# Mutating an antibody Fv against a bacterial IPT/TIG domain-containing protein

The site on this bacterial IPT/TIG domain-containing protein posed a problem of mixed charge. Its strands, loops and helix were rich in carboxylates but also carried arginines and aromatic rings, and a binder had to accommodate polar groups that are costly to strip of water. All effects on binding were computed from predicted structures, and none was measured.

Target sequence: MLSALLLIACTAAPPTVDAVSPAEGQPGDAVKILGDQLVEGTTATLGGQPVDGLTVRGLTLMEGKVPAGLAPGPVELVVTAPDGQSARKAAAFEVKGAPKEEVPCGGDYTAYSAVATDQQVIKLDRFYKKPKESREVIELHFRDIEAIEYQARVMDDGAWCSAILIRMKDGGRYLFDDDHDVDLKDRAQEIAQGIGRGIDVLAEEPRPEPEAE

Starting Fv, heavy and light chains: VH: DVQLQESGPSLVKPSQTLSLTCSVTGDSFNIKFSSWIRKFPGNRLEYMGYVYFDGYARYNPSLKSRISITRDTSKNQYYLDLNSVTTEDTATYYCANRNLKYWGQGTLVTVSA VL: DIVLTQSPATLSVTPGNSVSLSCRASQSVSSWLHWYQQKSHESPRLLIKFVSESMSGIPSRFSGSGSGTDFTLSINSVETEDFGMYFCQQSKKSPYTFGGGTKLEIK

Here is the predicted structure of the unmutated complex.
């Protein structure tokens, strides 16, 4: 244990990222990710979404496809090594014409998010439990935000879900927080006011009666 | 397995600040901890307030000028400060998650000269 | 603030009998009404959320009903471990508020 962990700490250089090639495209398009220390097991996201079909092709190259669920506009590239070290490049890729998809109460991660007024960013803090515990932070600058969205909906499985999403000026939409039991409308309004933006109420479906089940 | 534990002084003098810590241990990965509740002698419960992960807090208006709820996310700790206490603030203090499903054990704070 | 009025303040019952505990809200809370049990020296325990949705591990003898301003917690065939305090709580409007409680005690 000690010797293995200490040896990993002594041997691992962090990954680096240089570019995405081509630098623009649509969901489903093939892309190359150029960098260094892109070891086997390295993962990548564009705009916070996992790159589809990612294949490591040596220390300086990964190949994959632009993920679905991205809104048009510039997006960030993040690569993460198996040891949890990461590198990022802001506005690394320009998404052309694809709708961004975020699924409230989807269950793939827990969203703890923050409004960092001093830094003028919203930080989206995502905790994943599988395949191993990990944490991902996405930063959205206030100047790039168009509006705060609120919705309360009955999901396909019948469960009620309240959600706050961040709609970007480039059309991207990011889940800020969600909850099956707590109505997040007041928090959504407070965020919108605090960052100087409007709020859009997309849906206000009532909670279904549990006894009908 | 999640554990919440309130800690702090059990005796506070009038006019002082009551300061409590909620420590979260175990598997807290999917649990959002953010609320403080107190129970007075005579079994009255009062929701005191909430802190969001980013430090934004909301307080019961009955406490607004005296209360501060903060957090240190690197320590998984949440803090309650209640200023200018009187004997009317004698209560058992609980921390809980935001939908009030998971509660700490509670800590009795007596305000007495 | 939404005031929750629980009645009776104390309810004495022989084990095996059934009881109903009342919670009345000063304005509608829709279905955003929850029930807690608190035994001596313990923290409150969420029994039923959203009027009638029982939490995992709660005995089936506990059930909830009502809507709007009038709510009931029912305990069929009370057992000795059920004695203690019962509170209703609303989450419709900030600040969240609790009822004054009903003490369930042995007759």
């Amino acid at each position: 244990m000690l010797s293995a962990l200490l040896l990993i700490a002594c041997t691992a250089a962090p990954p680096t990222v240089d570019a995405v090639s081509p630098a623009e495209g649509q969901p489903g398009d093939a892309v190359k990710i150029l960098g260094d220390q892109l070891v086997e097991g390295t993962t990548a996201t564009l705009g916070g979404q996992p790159v589809d079909g990612l294949t490591v092709r040596g220390l300086t190259l990964m190949e994959g496809k632009v993920p679905a669920g991205l809104a048009p506009g510039p997006v960030e590239l993040v690569v993460t090594a198996p040891d949890g070290q990461s590198a990022r490049k802001a506005a690394a890729f320009e998404v052309k014409g694809a709708p961004k998809e975020e699924v409230p109460c989807g269950g793939d991660y827990t969203a703890y998010s923050a409004v960092a007024t001093d830094q003028q960013v919203i930080k989206l803090d995502r905790f994943y439990k599988k395949p191993k515990e990990s944490r991902e932070v996405i930063e959205l600058h206030f100047r790039d935000i168009e509006a705060i969205e609120y919705q309360a909906r009955v999901m396909d499985d019948g469960a009620w879900c309240s959600a706050i999403l961040i709609r970007m000026k480039d059309g991207g939409r990011y889940l800020f927080d969600d909850d099956h039991d707590v109505d997040l409308k007041d928090r959504a309004q407070e965020i919108a006011q605090g960052i100087g933006r409007g709020i859009d109420v997309l849906a206000e479906e009532p909670r279904p009666e549990p006894e009908a089940e | 397995d999640v554990q919440l534990q309130e800690s702090g002084p059990s005796l506070v003098k009038p006019s002082q600040t009551l300061s409590l810590t909620c420590s979260v241990t175990g598997d807290s990965f999917n649990i959002k901890f953010s609320s403080w509740i107190r129970k007075f002698p005579g079994n009255r419960l009062e929701y005191m307030g909430y802190v969001y992960f980013d430090g934004y807090a909301r307080y019961n208006p009955s406490l607004k000028s005296r209360i501060s709820i903060t957090r240190d996310t690197s320590k998984n700790q949440y803090y309650l400060d209640l200023n200018s206490v009187t004997t009317e603030d004698t209560a058992t203090y609980y921390c809980a998650n935001r939908n009030l499903k998971y509660w700490g054990q509670g800590t009795l704070v007596t305000v007495s000269a | 603030d939404i005031v929750l009025t629980q009645s009776p303040a104390t309810l004495s019952v022989t084990p095996g009998n059934s009881v109903s505990l009342s919670c009345r809200a000063s304005q509608s809370v829709s279905s955003w009404l929850h029930w807690y049990q608190q035994k001596s020296h313990e923290s409150p325990r969420l029994l039923i959320k959203f009027v009638s949705e029982s939490m995992s591990g709660i005995p089936s003898r506990f059930s909830g009903s009502g809507s709007g301003t009038d709510f009931t917690l029912s305990i069929n065939s009370v057992e000795t471990e059920d004695f203690g305090m019962y509170f209703c709580q609303q989450s419709k409007k900030s600040p969240y508020t609790f009822g004054g409680g009903t003490k369930l005690e042995i007759k």

Numbering is sequential along each chain. Antibody residues are marked heavy or light, and all others belong to the target. Each design was compared with the baseline, the best sequence up to that point.

Design 1. Glutamate went in place of heavy Asp54, and tyrosine in place of light Phe50. The CDR-H2 aspartate had lain against Ala114, hydrogen-bonded to the Val115 backbone and paired with Arg187, while the CDR-L2 ring had rested on Asp181 and Arg207. The design ranked far worse. No reliable pose emerged, so contacts could not explain why.

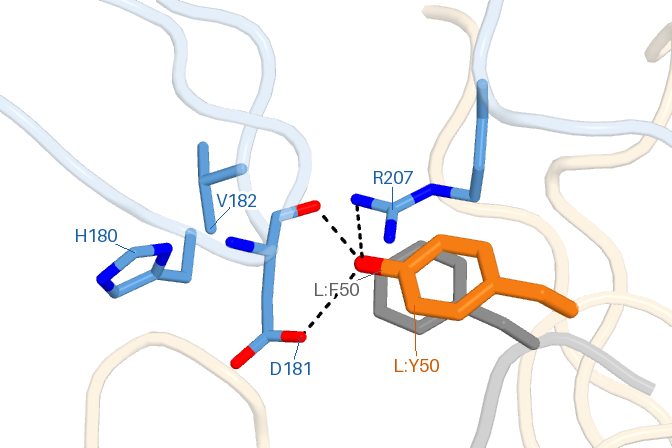
Tyrosine in place of light Phe50 near Asp181 and Arg207, with the old side chain gray, the new one orange and target residues blue. Here and below, any dashes link polar atoms that lie close in one sampled model; the discussion ignores those that don't recur across predictions.

Design 2. This had glutamine in place of heavy Phe33, which made no stable target contact, and asparagine in place of light Ser31, which grazed Arg207. The modelled interface improved, making this the baseline. Heavy Gln33 stayed clear, but light Asn31 hydrogen-bonded to the backbones of Arg207 and Pro208 and met Pro210. The amide's longer reach may have outweighed contacts lost by heavy Phe29, Ile31 and Tyr52, though neither mutation was tested alone.

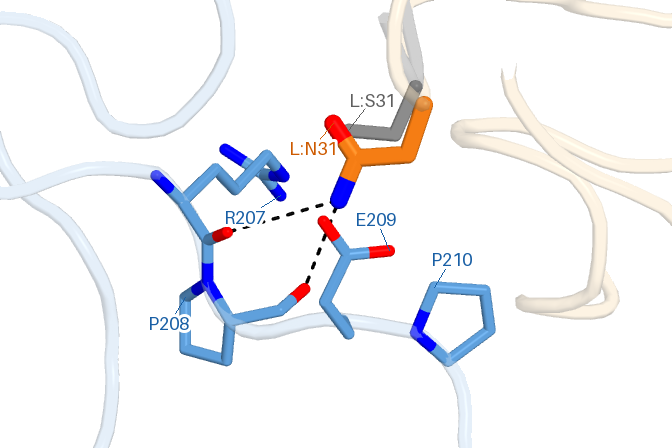
Asparagine in place of light Ser31, beside Arg207, Pro208, Glu209 and Pro210.

Design 3. Methionine was put in place of heavy Phe53, which leaned on Tyr112, and histidine in place of heavy Arg98. That CDR-H3 arginine had formed salt bridges with Asp177 and Asp179, bonded to the Asp178 backbone and touched Val182. The pair underperformed in silico. Methionine still met Tyr112 and histidine hydrogen-bonded to Asp179, but a short, mostly neutral imidazole probably compensated the acidic cluster poorly.

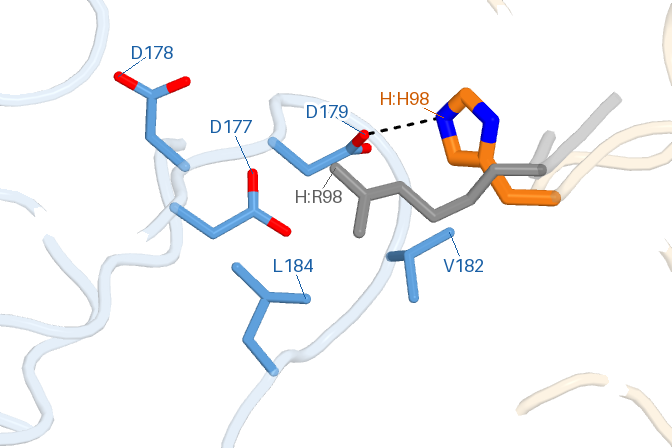
Histidine in place of heavy Arg98, with Asp177, Asp178, Asp179 and Val182.

Design 4. Here lysine stood in place of heavy Arg58, the partner of Asp186 and Glu190, and serine in place of heavy Lys101, which had no lasting contact. The result ranked better and became the baseline. Lysine kept both salt bridges, serine gained nothing, and heavy Arg98 lost its bond to the Asp178 backbone, so the contacts left the gain unexplained.

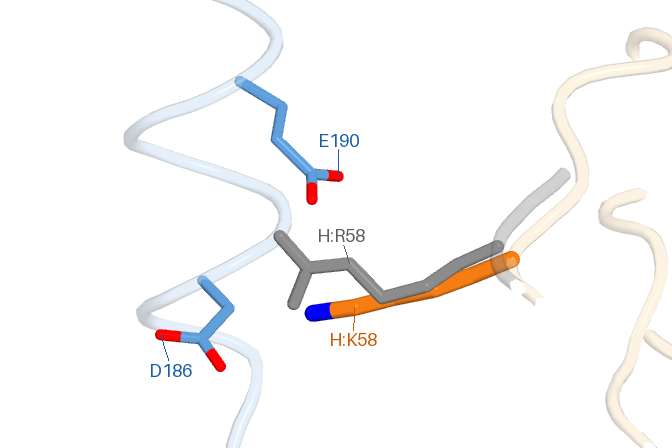
Lysine in place of heavy Arg58, facing Asp186 and Glu190.

Design 5. The mutations were glutamine in place of light Phe50, which covered Asp181 and Arg207, and glycine in place of light Glu53, which paired with Arg207. The modelled interface deteriorated sharply. Glutamine bonded to the Asp181 backbone and still touched Arg207, but glycine reached nothing. Arg207 had lost both an aromatic neighbour and a counter-charge, and either could have mattered.

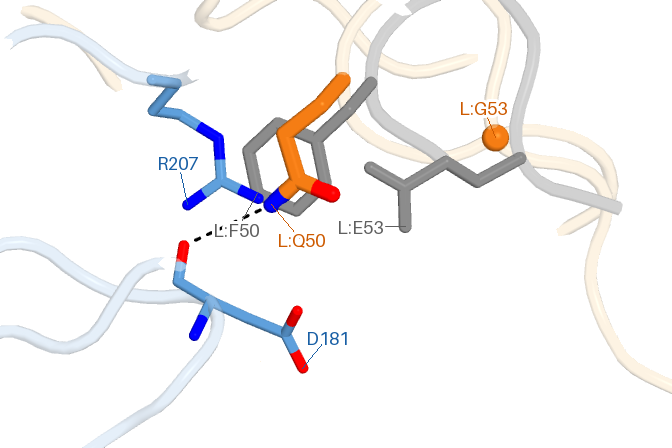
Glutamine in place of light Phe50 and glycine in place of light Glu53, near Asp181 and Arg207.

Design 6. CDR-H1 received valine in place of heavy Asn30, which brushed Tyr112, and serine in place of heavy Lys32, which bridged Asp177 and Asp178. Together they were predicted to be deleterious. Valine settled against Tyr112 and bonded to it through its own backbone, while serine only skimmed that residue. The added packing apparently could not repay the lost positive charge.

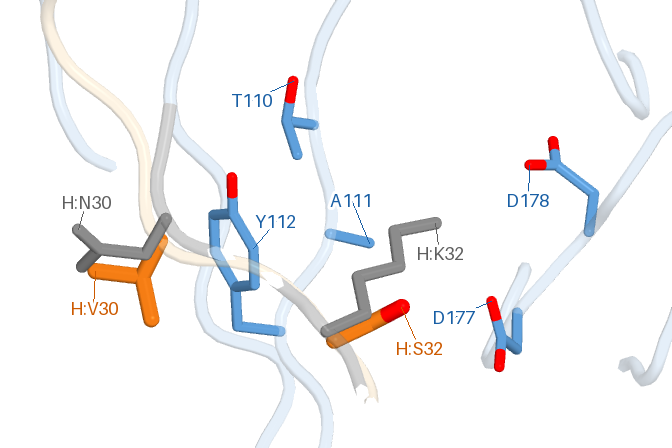
Valine in place of heavy Asn30 and serine in place of heavy Lys32, with Tyr112, Asp177 and Asp178.

Design 7. Proline in place of heavy Ser28, which had no regular partner, accompanied leucine in place of heavy Asp54, the link to Ala114, Val115 and Arg187. This ranked much worse, and the complex could not be modelled with confidence. Leucine cannot supply aspartate's polar bonds, though proline might also have disturbed CDR-H1.

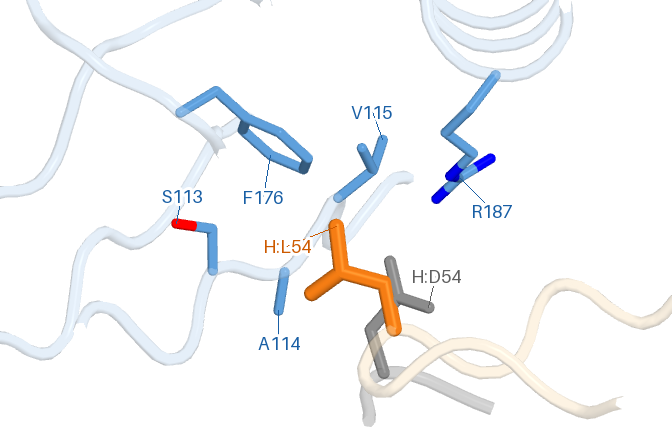
Leucine in place of heavy Asp54, laid onto the baseline pose near Ala114, Val115 and Arg187.

Design 8. Glycine went in place of both heavy Asp54, which held Val115 and Arg187, and heavy Arg98, which held Asp177 and Asp179. The design underperformed by a wide margin in silico. The first glycine merely grazed Ser113 and Ala114, and the second Val182. New contacts from heavy Asp27 and Lys32 seemingly could not replace the missing salt bridges.

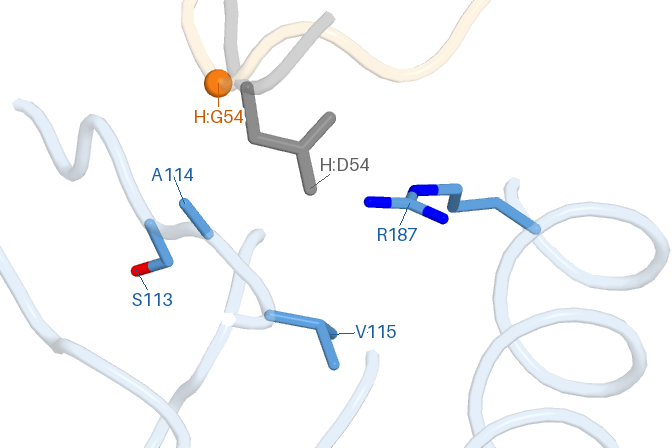
Glycine in place of heavy Asp54, with Ser113, Ala114, Val115 and Arg187.

Design 9. This combined asparagine in place of heavy Asp54, the partner of Val115 and Arg187, with histidine in place of light Lys49, a framework residue paired with Asp181. The prediction was strongly deleterious. The pose shifted, asparagine bonded to the Ser113 backbone instead, and histidine touched Asp181 without a salt bridge. Heavy Tyr56 also lost its packing against Glu190. Charge probably mattered at one or both positions.

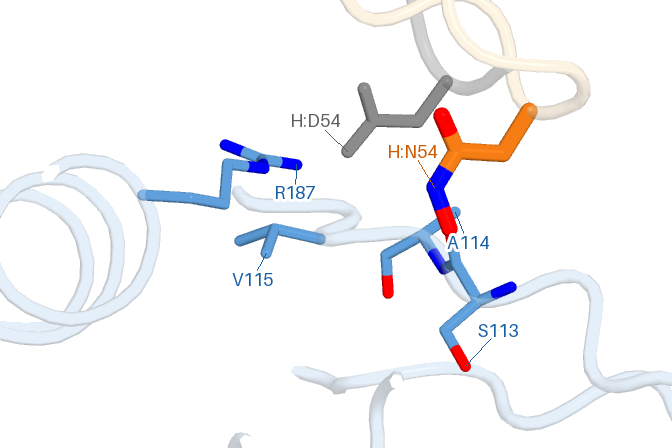
Asparagine in place of heavy Asp54, beside Ser113, Ala114, Val115 and Arg187.

Design 10. Leucine in place of heavy Tyr52, which touched Phe176 and hydrogen-bonded to Asp177, came with glutamate in place of heavy Asp54, which held Val115 and Arg187. They ranked worse. Leucine hardly reached Arg187, and glutamate kept the salt bridge but lost the Val115 bond. Its extra methylene may have spoiled the fit, though losing the tyrosine could also have been responsible.

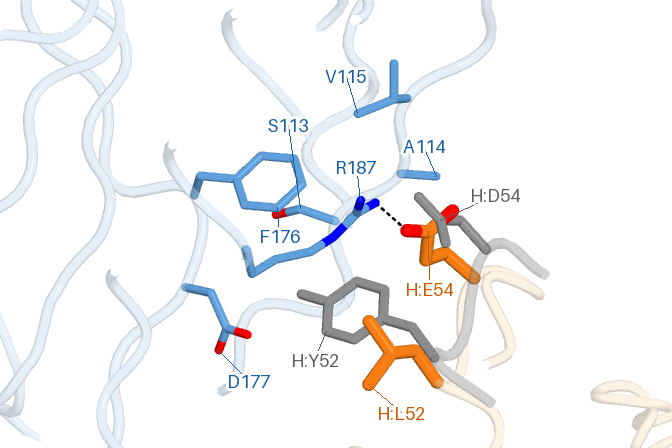
Leucine in place of heavy Tyr52 and glutamate in place of heavy Asp54, among Val115, Phe176, Asp177 and Arg187.

Design 11. Glycine was placed at heavy Tyr56, which lay along Arg187 and hydrogen-bonded to Glu190, and valine in place of light Phe50, the neighbour of Asp181 and Arg207. The modelled interface deteriorated greatly. Glycine made no stable contact, valine retained only Arg207, and light Glu53 came close to the like-charged Asp181. The phenyl ring may have helped keep those acids apart.

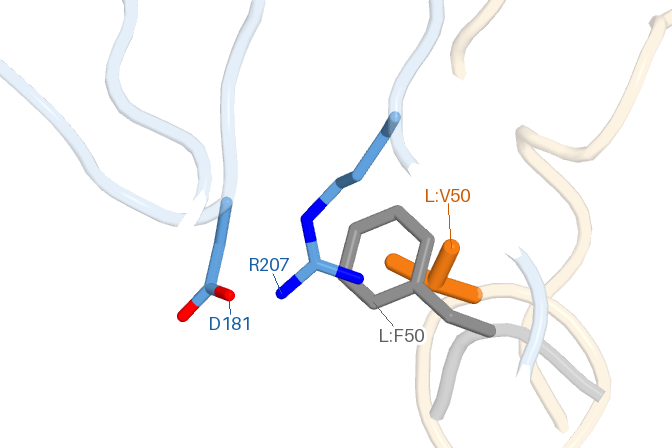
Valine in place of light Phe50, with Asp181 and Arg207.

Design 12. The same rings changed again, with aspartate in place of heavy Tyr56, against Arg187 and Glu190, and leucine in place of light Phe50, against Asp181 and Arg207. The ranking was far worse. Aspartate paired with Arg187 but sat near Glu190, while leucine kept only Arg207 and light Glu53 again approached Asp181. Repulsion and lost packing plausibly outweighed the new salt bridge.

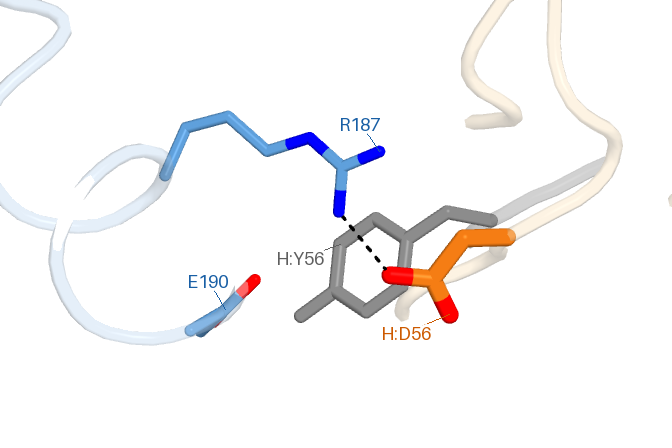
Aspartate in place of heavy Tyr56, near Arg187 and Glu190.

Design 13. Serine went in place of heavy Asp54, which bonded to Val115 and Arg187, and leucine in place of heavy Asn99, which hydrogen-bonded to Asp181. In silico, the pair fell well short of the baseline. Serine kept only Ala114, and leucine pressed on Asp181, where covering a carboxylate without a hydrogen bond was probably costly.

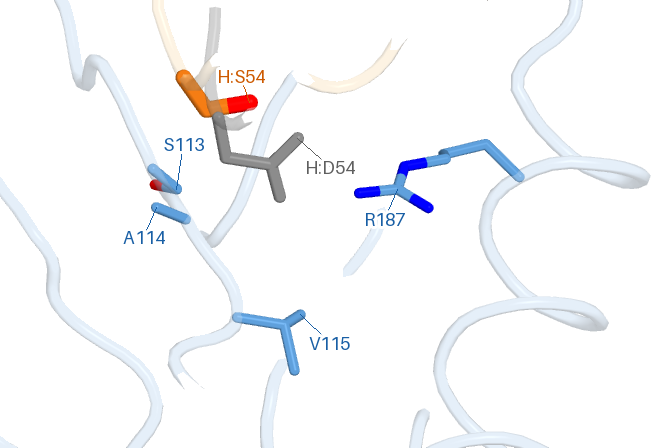
Serine in place of heavy Asp54, near Ser113, Ala114, Val115 and Arg187.

Design 14. This carried serine in place of heavy Tyr52, which met Phe176 and Asp177, and leucine in place of light Phe50, which met Asp181 and Arg207. It was predicted to be highly deleterious. Leucine kept both neighbours this time, but serine scarcely touched Arg187, and heavy Asp54 lost its Val115 bond. The tyrosine may have helped position CDR-H2.

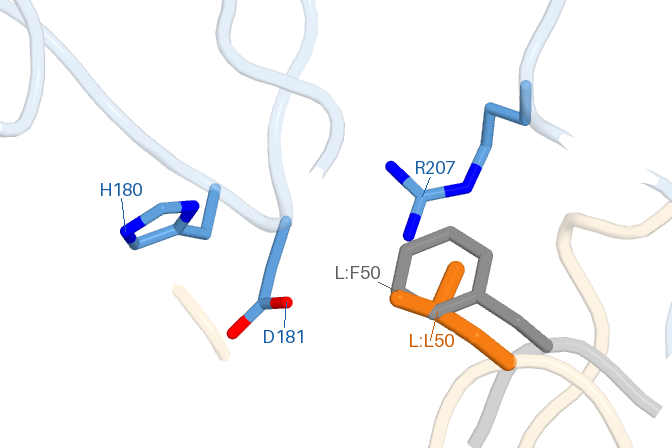
Leucine in place of light Phe50, with His180, Asp181 and Arg207.

Design 15. Methionine in place of heavy Phe29, which rested on Thr110, joined serine in place of heavy Asp54, the contact for Val115 and Arg187. The design ranked far worse. Methionine reached Tyr112 and Phe127, while serine bonded to the Ser113 backbone and lost both of those partners. Given design 13, serine was the likelier cause.

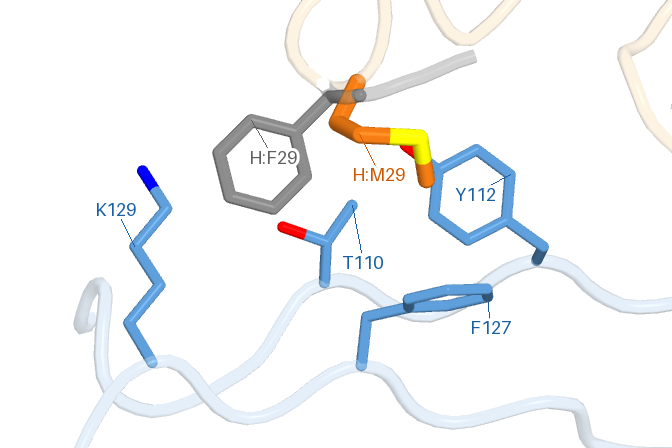
Methionine in place of heavy Phe29, among Thr110, Tyr112, Phe127 and Lys129.

Design 16. Tyrosine went in place of heavy Phe29, on Thr110, and glycine in place of light Lys93, a CDR-L3 residue without a stable contact. This outperformed the baseline in silico and replaced it. Tyrosine nestled against Tyr112 and Phe127, while glycine stayed clear of the target. Aromatic packing was a plausible reason, though an indirect effect of glycine remained possible.

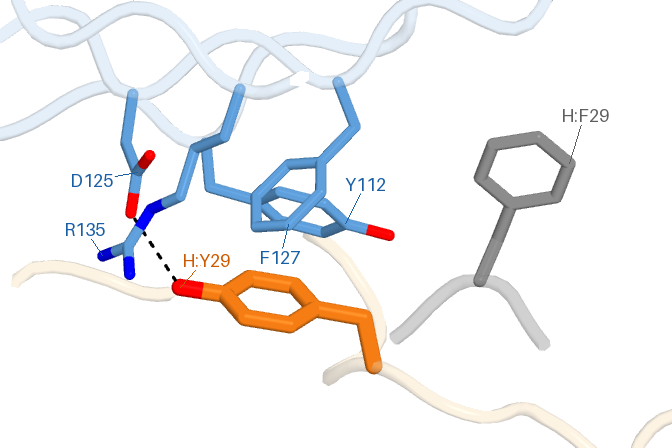
Tyrosine in place of heavy Phe29 near Tyr112 and Phe127, with the old binder laid onto the new pose.

Design 17. Tyrosine in place of light Trp32, which spanned Trp160, Asp183 and Arg207, was paired with aspartate in place of light Phe50, on Asp181 and Arg207. The modelled interface deteriorated severely. Tyrosine hydrogen-bonded to Asp183 but lost Trp160. Aspartate paired with Arg207 as light Glu53 let go, and sat near Asp181, so it probably added repulsion without a net gain in pairing.

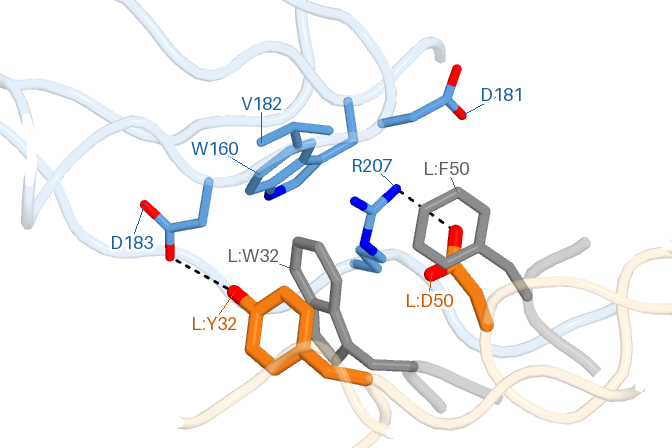
Tyrosine in place of light Trp32 and aspartate in place of light Phe50, with Trp160, Asp181, Asp183 and Arg207.

Design 16 was the best overall, ranking far better than the start with a confidently predicted interface. It carried heavy Tyr29, Gln33, Lys58 and Ser101, and light Asn31 and Gly93.

Final Fv: VH: DVQLQESGPSLVKPSQTLSLTCSVTGDSYNIKQSSWIRKFPGNRLEYMGYVYFDGYAKYNPSLKSRISITRDTSKNQYYLDLNSVTTEDTATYYCANRNLSYWGQGTLVTVSA VL: DIVLTQSPATLSVTPGNSVSLSCRASQSVSNWLHWYQQKSHESPRLLIKFVSESMSGIPSRFSGSGSGTDFTLSINSVETEDFGMYFCQQSKGSPYTFGGGTKLEIK

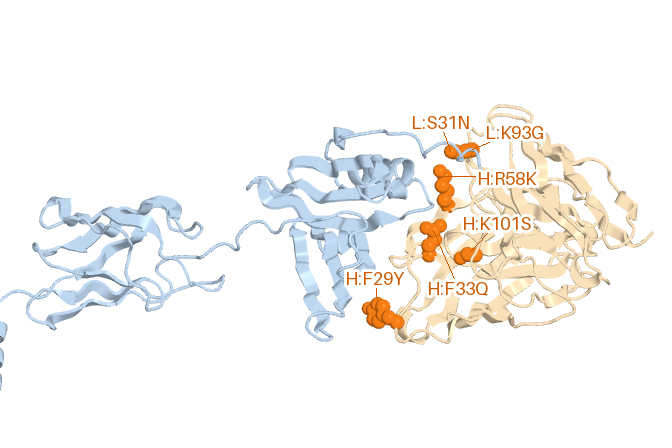
The final complex, with the target pale blue, the binder pale orange and side chains that differ from the start as orange spheres.

Mutations always came in pairs, so preferences at single positions remained inferences. The predictions favored positive side chains against the target's acids: heavy Lys32 and Arg98 at Asp177 to Asp179, heavy Lys58 at Asp186 and Glu190, and light Lys49 at Asp181, assisted by heavy Asn99. The target's arginines suited an acid near a ring, with heavy Asp54, Tyr52 and Tyr56 at Arg187, and light Glu53, Phe50 and Trp32 at Arg207. Every design that altered heavy Asp54 or light Phe50 ranked lower, even with close chemical relatives.

At the edges, the predictions favored aromatics at heavy 29 and 53 against Tyr112, and an amide at light 31 reaching the Pro208 backbone. They argued against neutralizing paired charges, shrinking the interface rings, or seeking a salt bridge with an acid that would also sit beside Asp181 or Glu190.